Swaps in an antibody Fv against a bacterial haloacid dehalogenase-like hydrolase

The binder, an antibody Fv, covers a surface of a bacterial haloacid dehalogenase-like hydrolase where helices meet loops and hydrophobic side chains lie among charged ones. All structures and outcomes here are computed predictions, and none comes from an assay.

Target sequence: MRIGIDFDNTIVCYDEVFCDVAKRWKLVDQNYQGNKHQLRDAIWASSEGDLAWQRLQGKVYGEFMPNAKLFTGCKDFLIFCHAHPEIQVYIVSHKSEYGHYDEKRINLRDAARQWLSDNGLLKLIPAENIFFETTREEKIARIHALHCTHFIDDLIEVLGSPLFPPTVQRFLFQPQVSNERYDGIKQYSNWIEIKNEFFPHHTT

Starting Fv: VH: EVQLVESGGGLVQPGGSLRLSCAASGFTFSDSLMSWVRQAPGKGLEWVASIDIGDDYTDYADSVKGRFTISADTSKNTAYLQMNSLRAEDTAVYYCARENIATALLSLWGQGTLVTVSS VL: DIQMTQSPSSLSASVGDRVTITCRASQDIDKFLAWYQQKPGKAPKLLIYSAKKLQSGVPSRFSGSGSGTDFTLTISSLQPEDFATYYCQQLQMAPTTFGQGTKVEIK

The predicted pose of the binder on its target:
């Protein structure tokens, strides 16, 4: 098995960091309760909201990356994969080097690698198995070049691309419940379900 | 009544020093991003230095690194540009501007203060 | 750093003329471009942000267009108060950079 995994919003949960920074910047009320999607829509409602959202993303993925959290169950999945030498795990991510107008010029890929180290994930996934690509097309080409058998991503735009390799089983990670379904793509809301799907003989 | 007022410009000889001030009013200064932008006579605008007052992060254009220092005093709602080892090419009108933390727009500018570096 | 190149560097026009100023970025800046107006002895004034959006209080005769690397500021019917120098500014990547300016003079 050769498992490719997206990074942002698949391994890393940004909901708390986005809300915390948005409150600090006074883009929303101090009592705001919402996920990243609801927050984007709230910010986009203002006349300058497009600029604000782009800059917020750059800060979250850079300067504030250390405050981001793992999705529950993700580390347990990776520990299981690491214990089985027949399983290869790759991170394949579409990630720019720099955020939109970050005056501190934090390299986003370096921030991501540091976050992986700080959370103990570089012990589970070798650094040579981690790929940050400049474009979505390059990400998809990497998935093909690695001969992935499975790929997990939160974006239907990636998994549903006409360029996506037909030999790769596709898994959509959606922690927020959706009624939309996509032919040939399995959907899961948490990593426990993903582990049970991938390893049905290991059910606890 | 949101405004920025620069002061401290004047005539100075090459190699000399000068400190510019930017007094702020009508907004929260302590969590602002402040910039200095200069304009040489008959020339365009050039970013010089910025400070994130909230965490004291500073950045400088290559042309002024090691010679200029940006700072702020939150008790006085004032940003400063200390200019050392001045050169003739530093002759300009110096503007302070506030950057919107969420959008990076420079929508608030002072009226500028003239610095002339001449023998 | 991203270089911003304006053209023309100056132009002469009459009241009522349609004026077009261009700005080219050295790399893709998407829509993250602002336009400023500056009159002699005055600070720059923000006219347009996000390439096309008018700042509050700016007359509707000003418009912006473009994305990526090529941008245009248009004044549909030049007024006496529009004789000034105009600057573009990129806001895609720090540090912010400006075009060298376009001076609009009375003919």
């Amino acid at each position: 098995m050769r498992i490719g995994i997206d990074f942002d919003n698949t391994i890393v949960c940004y909901d708390e960091v986005f809300c915390d920074v948005a409150k600090r910047w006074k883009l929303v009320d101090q009592n705001y309760q919402g996920n990243k999607h609801q927050l984007r829509d709230a910010i986009w409602a203002s006349s300058e909201g497009d600029l604000a959202w782009q800059r917020l993303q750059g800060k979250v993925y850079g300067e504030f990356m250390p405050n981001a959290k793992l999705f529950t169950g993700c580390k347990d999945f990776l520990i299981f994969c690491h214990a089985h030498p027949e399983i290869q795990v790759y991170i394949v991510s579409h990630k720019s080097e720099y955020g939109h107008y970050d005056e501190k010029r934090i390299n986003l890929r370096d921030a991501a690698r540091q976050w992986l180290s700080d959370n103990g994930l570089l012990k589970l996934i070798p650094a040579e198995n981690i790929f940050f690509e400049t474009t979505r097309e390059e990400k998809i080409a990497r998935i093909h070049a690695l001969h992935c058998t499975h790929f997990i991503d939160d974006l239907i735009e990636v998994l549903g691309s006409p360029l996506f390799p037909p030999t790769v089983q596709r898994f959509l990670f959606q922690p927020q419940v959706s009624n939309e379904r996509y032919d040939g793509i399995k959907q899961y809301s948490n990593w426990i379900e993903i582990k049970n799907e991938f390893f049905p003989h290991h059910t606890t | 009544e949101v405004q920025l007022v620069e002061s401290g410009g004047g005539l100075v000889q090459p190699g000399g020093s000068l400190r510019l001030s930017c007094a702020a009013s009508g907004f929260t200064f302590s969590d602002s991003l402040m910039s200095w932008v200069r304009q040489a006579p008959g020339k365009g605008l050039e970013w010089v230095a910025s400070i994130d007052i909230g965490d004291d992060y500073t950045d400088y254009a290559d042309s002024v690194k090691g010679r200029f220092t940006i700072s702020a005093d939150t008790s006085k709602n004032t940003a400063y540009l200390q200019m050392n080892s001045l050169r003739a090419e530093d002759t300009a009108v110096y503007y302070c501007a506030r950057e919107n933390i969420a959008t990076a727009l420079l929508s608030l500018w002072g009226q500028g203060t003239l610095v002339t570096v001449s023998s | 750093d991203i270089q911003m190149t304006q053209s023309p560097s100056s132009l002469s026009a009459s009241v009522g003329d349609r004026v077009t100023i261009t700005c080219r970025a050295s790399q893709d800046i998407d829509k993250f471009l602002a336009w400023y107006q500056q009159k002699p002895g005055k600070a720059p004034k923000l006219l347009i942000y996000s390439a096309k959006k008018l700042q509050s209080g700016v007359p509707s005769r000003f418009s912006g267009s473009g994305s990526g690397t090529d941008f245009t500021l248009t004044i549909s019917s030049l007024q006496p108060e529009d004789f000034a120098t105009y600057y573009c500014q990129q806001l895609q990547m720090a540090p912010t950079t400006f075009g060298q300016g376009t001076k609009v003079e009375i003919k």

Binder residues carry H: for the heavy chain or L: for the light chain, and target residues have no prefix. Numbering is sequential along each chain, not by an antibody scheme. Each mutant is made from and compared with the incumbent, the best design so far.

If we introduce H:D52N/H:Y57W, the prediction is tighter binding. Both positions lie in CDR-H2. Residue 52 loses its charge and stays at the fringe of the interface, while tryptophan packs on E103 and K104 as tyrosine did. H:A104 also gains contact with R55. The larger ring may cover the aliphatic parts of E103 and K104 better, though the swaps are not separated. This mutant becomes the incumbent.

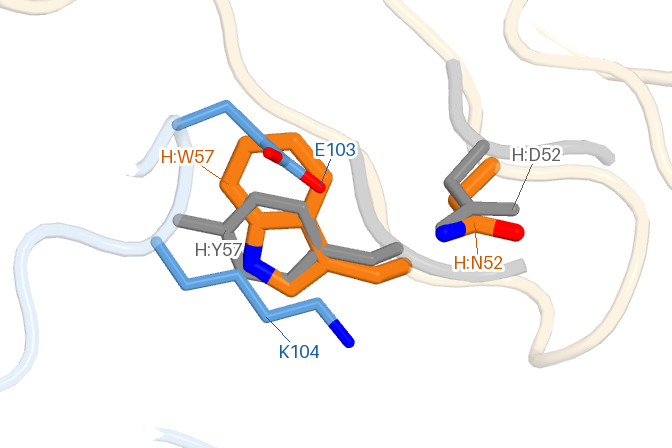
H:Y57W and H:D52N beside E103 and K104, with old side chains gray, new ones orange and target residues blue. Here and below, any dashes link polar atoms that lie close in one sampled model; the text counts only contacts that most of the models share.

Modeling suggests that, upon L:Q92N, the binder retains its affinity. The shorter amide in CDR-L3 loses a hydrogen bond to H100 but keeps the backbone-to-backbone bond with Y101. The lost bond thus seems to contribute little, and the incumbent stays.

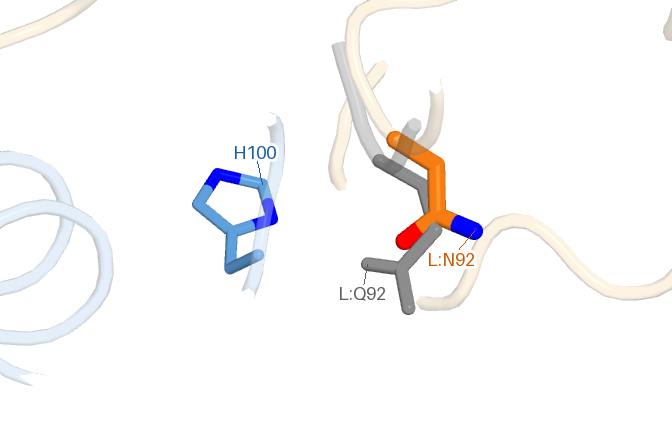
L:Q92N beside H100.

Binding is evaluated for L:F32L/L:A94L, which is predicted to hurt it severely. In the incumbent, L:F32 of CDR-L1 packs on L51, Q54 and H100, and L:A94 of CDR-L3 rests on Y101 and E103, with a backbone hydrogen bond to R105. The mutant cannot be placed reliably on the target, so its contacts cannot apportion the blame. It is discarded.

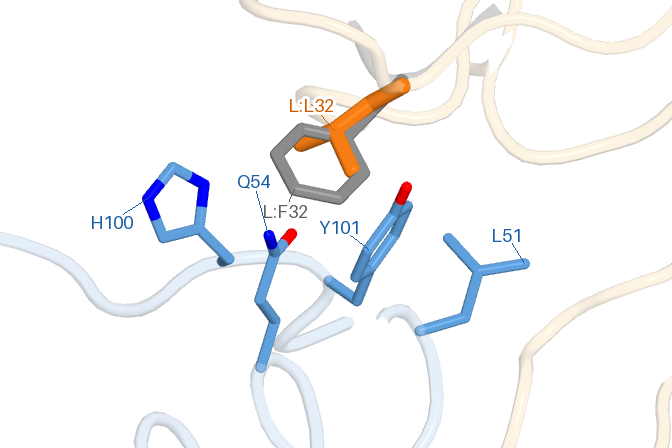
L:F32L with L51, Q54, H100 and Y101.

In mutant H:S107A, predicted binding is preserved. Neither side chain at this CDR-H3 position holds a lasting contact with the target. The backbone bond from L:A94 to R105 disappears at no evident cost, and the incumbent is unchanged.

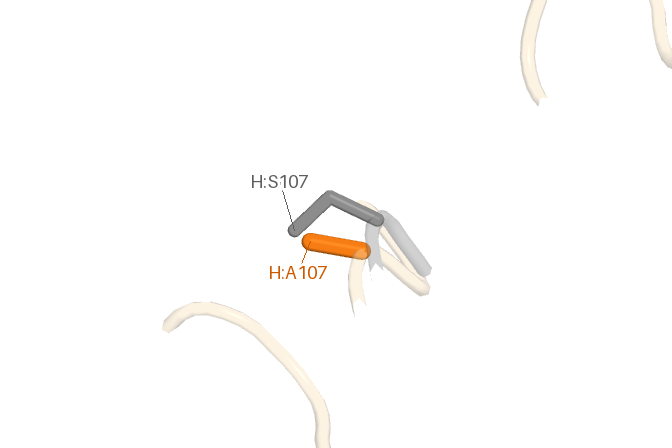
H:S107A, with no target residue near enough to draw.

The binder is altered by H:D55T/L:S50F, and its modeled grip is greatly loosened. H:D55 in CDR-H2 forms a salt bridge with K104, albeit near the like charge of E63, while L:S50 in CDR-L2 only grazes L51. The mutant has no dependable pose and is dropped. Removing the bridge or crowding L51 with a ring could each be responsible.

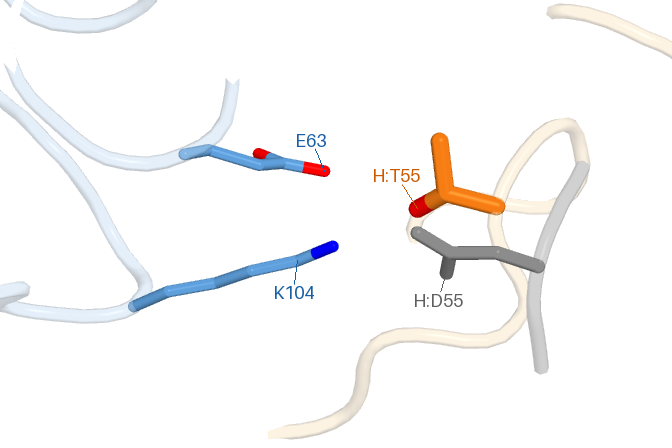
H:D55T near E63 and K104, with the mutant laid onto the incumbent's pose.

With H:S32A/H:W57Y, predicted affinity falls. Residue 32 in CDR-H1 makes no stable target contact in either form. The restored tyrosine still packs on E103 and K104, but H:A104 loses R55. This points toward tryptophan as the useful part of the first mutant, although H:S32A could act indirectly. The incumbent stands.

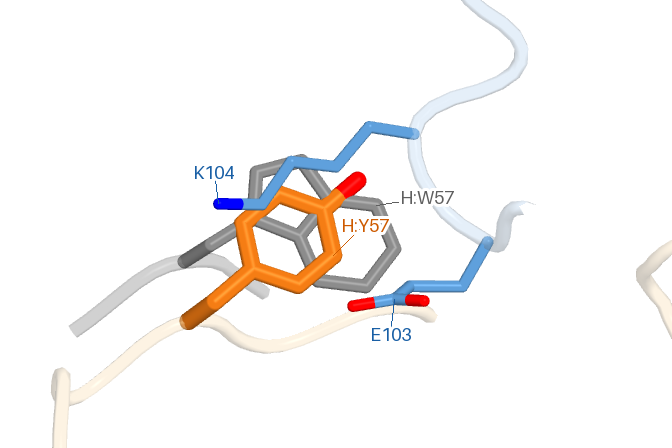
H:W57Y against E103 and K104.

If we introduce H:D31I/H:I101M, we expect looser binding. At position 31 in CDR-H1, isoleucine brushes R24 and K26, where aspartate brushed K26. At 101 in CDR-H3, methionine keeps the packing on W25 and the backbone bond to R55, and H:N52 gains a hydrogen bond to E103. The contacts do not explain the loss, though removing an acid near basic residues or adding a more flexible side chain might. Neither swap is kept.

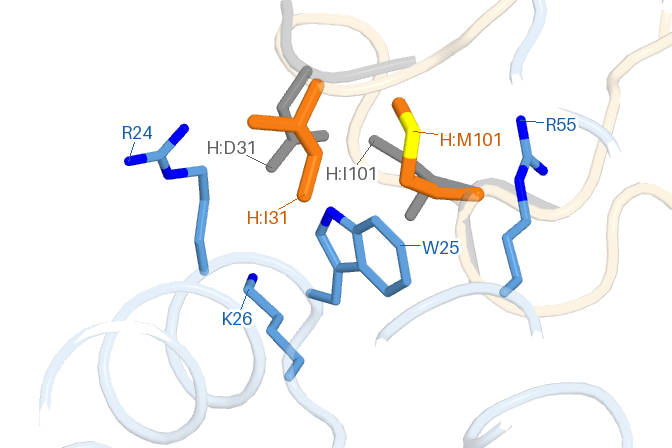
H:I101M and H:D31I with R24, W25, K26 and R55.

Modeling suggests that, upon L:F32L alone, the binder loses affinity. Leucine retains H100 but no longer packs on L51 or Q54, and L:T96 loses Y101. The broad phenylalanine ring appears to bridge helix and loop in a way that leucine cannot. The decline is milder than with L:A94L added, but the incumbent remains.

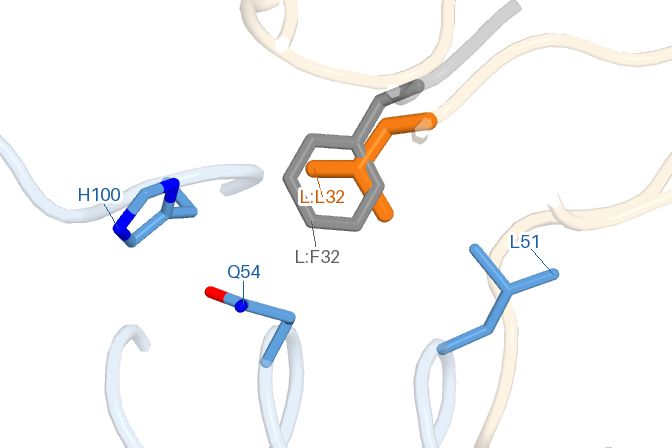
L:F32L with L51, Q54 and H100.

Binding is evaluated for H:A102V/L:Q92W, which is predicted to weaken it. Alanine at 102 in CDR-H3 fits against W25, L27 and A52. Valine loses W25, and H:L105 loses L51, suggesting that the branched side chain shifts the loop. Tryptophan at 92 trades the hydrogen bond to H100 for packing and keeps the backbone bond with Y101. Either swap may contribute, and both are dropped.

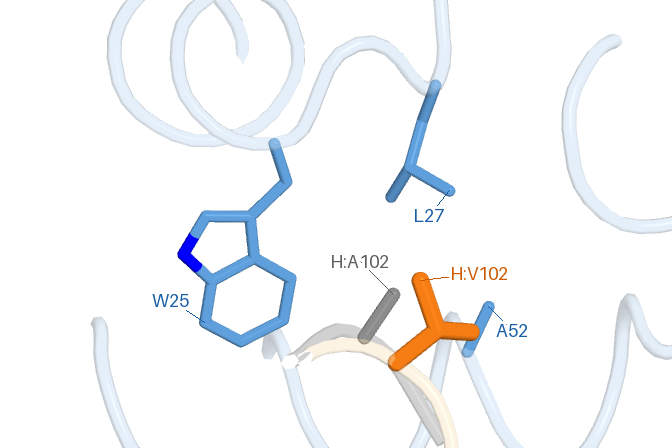
H:A102V among W25, L27 and A52.

In mutant L:Y49K/L:L91E, computed binding is diminished. The framework tyrosine packs on E48 and hydrogen-bonds to the backbone of S47, whereas lysine forms a salt bridge with E48. Glutamate at 91 in CDR-L3 gives up packing on Y101 and makes a backbone hydrogen bond to H100. The new polar contacts may not repay the lost packing and the cost of desolvating the charges. The incumbent is retained.

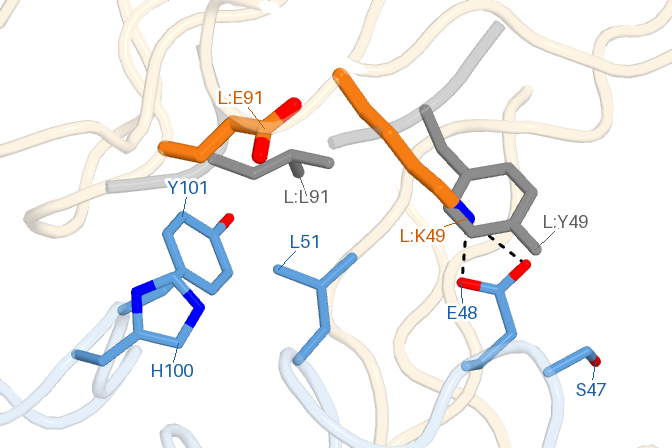
L:Y49K and L:L91E with S47, E48, L51, H100 and Y101.

The binder is altered by H:L106M, and its predicted grip is tightened. Neither residue at this CDR-H3 position steadily touches the target, so the effect is presumably indirect, perhaps through the set of the loop. L:A94 gains packing on R105, while H:E99 loses both its salt bridge with R55 and its unfavorable closeness to E103. This mutant is the new incumbent.

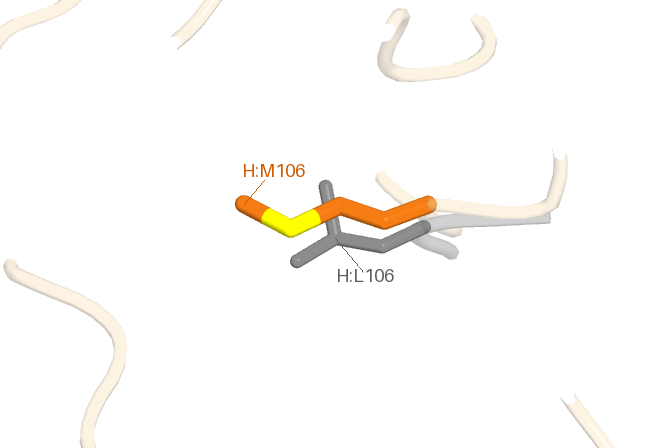
H:L106M, with no target residue within drawing range.

With H:T103L, modeled affinity stays about where it was. Leucine in CDR-H3 keeps the packing on L51 and A52 and adds E48. Elsewhere, R105 gains a salt bridge with H:D59 and loses its bond to the L:A94 backbone. The position seems to tolerate bulk without rewarding it, and the swap is not adopted.

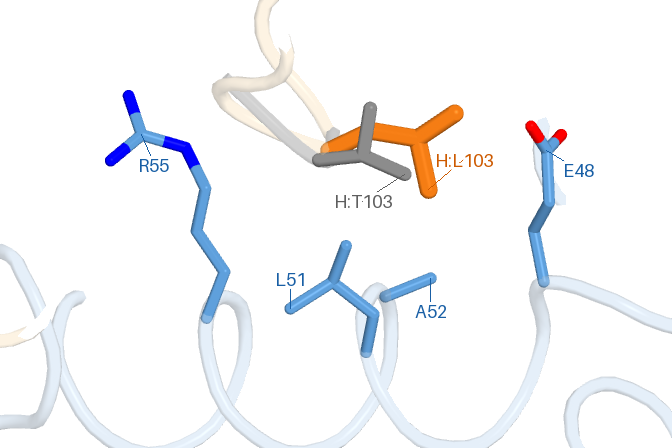
H:T103L with E48, L51, A52 and R55.

If we introduce H:W57Y/L:F32I, the predicted result is weaker binding. Tyrosine keeps its packing partners and adds a hydrogen bond to the E103 backbone, while isoleucine holds L51 and H100 but loses Q54. H:L33 also leaves E103, and L:L91 leaves Y101. The result fits a preference for the larger aromatic residues at both positions without separating their shares. The incumbent keeps its place.

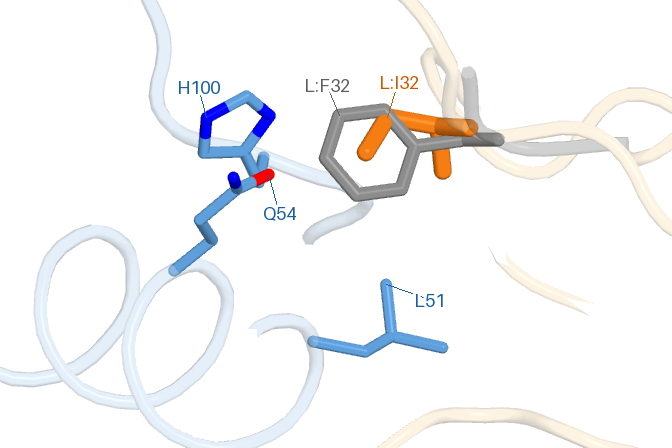
L:F32I with L51, Q54 and H100.

Modeling suggests that, upon H:D31Q/H:A102V, the binder gives up affinity. H:D31 forms a salt bridge with K26 in this incumbent, which neutral glutamine cannot replace. Valine again loses W25, and H:L105 again loses L51, while new hydrogen bonds from H:N52 and H:E99 evidently do not compensate. The repeated pattern hints that position 102 has little spare room, though valine is never tested alone. The mutant is set aside.

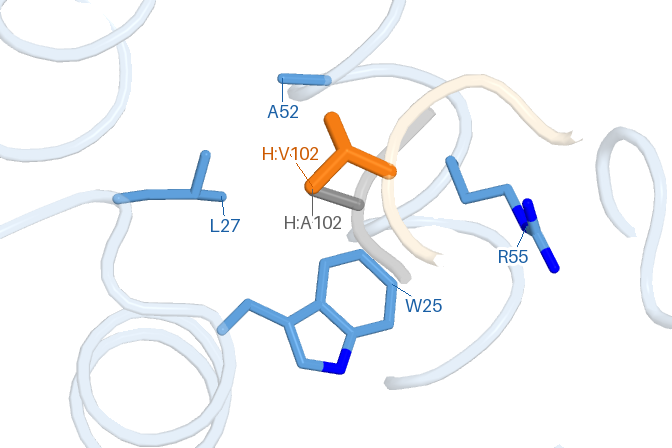
H:A102V with W25, L27, A52 and R55.

Binding is evaluated for H:N52D/H:E99I, which is predicted to help it. Asparagine at 52 only skims E103, whereas the restored aspartate packs on K104 and forms a salt bridge with it, despite nearby E63. At 99 in CDR-H3, a glutamate that merely grazes Y101 becomes an isoleucine with no persistent target contact. The gain could come from the new bridge, from removing a poorly paired charge, or from both. This mutant becomes the incumbent.

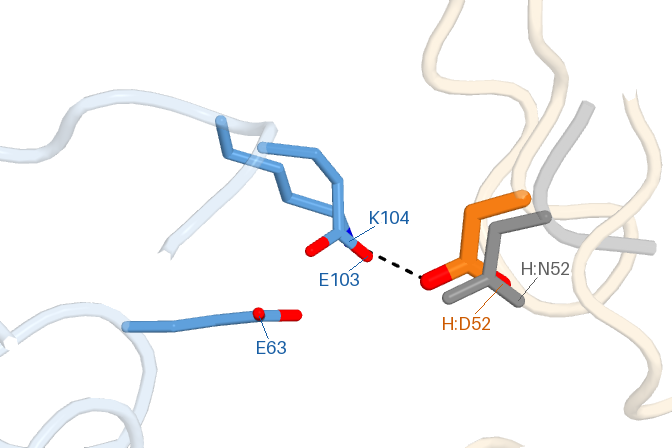
H:N52D with E63, E103 and K104.

In mutant L:A94L, predicted binding is reduced. Alanine packs on Y101, E103 and R105, but leucine retains only E103. L:T96 also loses Y101, although L:F32 picks it up. The larger side chain probably keeps the target loop from seating closely against CDR-L3, and alanine is kept.

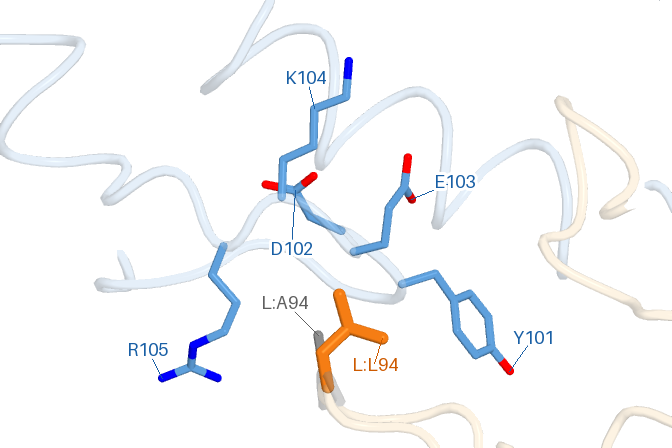
L:A94L beside the target loop from Y101 to R105.

The binder is altered by H:A104D/L:L91Y, and its computed grip is sharply loosened. In the incumbent, H:A104 of CDR-H3 packs on R55 and Y101, and L:L91 also packs on Y101. The mutant yields no trustworthy pose and is discarded. A buried charge or an oversized ring could each disturb the fit around Y101, even with R55 close by as a possible partner for the acid.

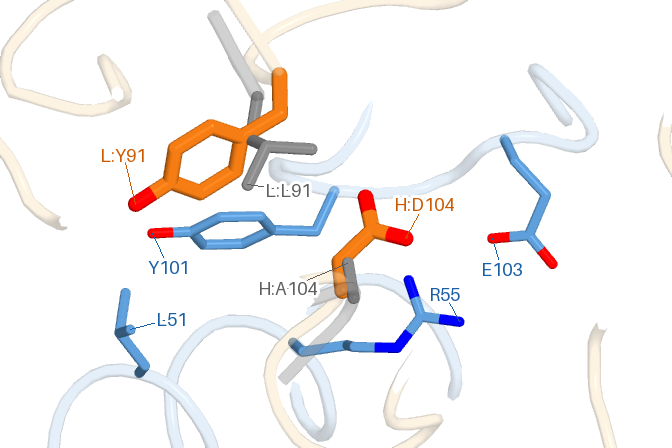
H:A104D and L:L91Y with L51, R55, Y101 and E103.

The best design overall is H:Y57W/H:E99I/H:L106M, with position 52 back at its original aspartate. It is predicted to bind far better than the starting Fv, and its modeled interface is moderately confident.

Final Fv: VH: EVQLVESGGGLVQPGGSLRLSCAASGFTFSDSLMSWVRQAPGKGLEWVASIDIGDDWTDYADSVKGRFTISADTSKNTAYLQMNSLRAEDTAVYYCARINIATALMSLWGQGTLVTVSS VL: DIQMTQSPSSLSASVGDRVTITCRASQDIDKFLAWYQQKPGKAPKLLIYSAKKLQSGVPSRFSGSGSGTDFTLTISSLQPEDFATYYCQQLQMAPTTFGQGTKVEIK

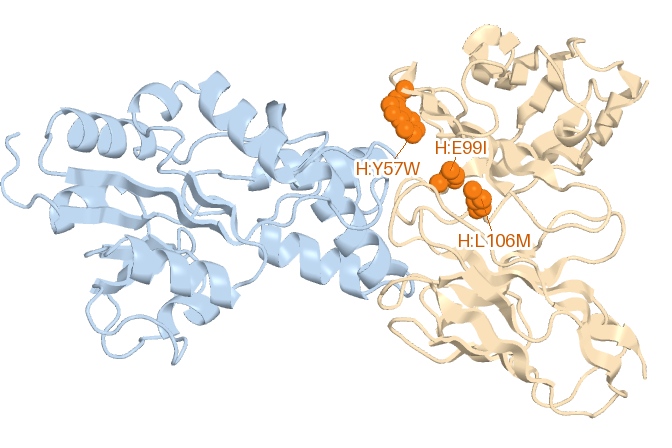
The final complex, with the target pale blue, the binder pale orange and side chains that differ from the start as orange spheres.

The predictions favor a binder that grips both the helical patch and the loop from H100 to R105. The best-isolated preferences are for the aromatic L:F32, spanning L51, Q54 and H100, and the small L:A94 against the loop. Paired swaps further suggest tryptophan at H:57 over E103 and K104, acids at H:52 and H:55 facing K104, alanine at H:102 beside W25 and L27, and compact nonpolar residues at H:104 and L:91 around Y101. H:I101 and L:Q92 supply backbone hydrogen bonds to R55 and Y101, respectively. Away from direct contact, methionine is favored at H:106, and isoleucine suits H:99 at least alongside H:D52, while H:103 and H:107 tolerate the swaps tried. The changes to avoid, on these predictions, are shrinking the aromatic residues, enlarging the closely packed alanines, removing acids that face target lysines, and trading packing around E48 and Y101 for charge.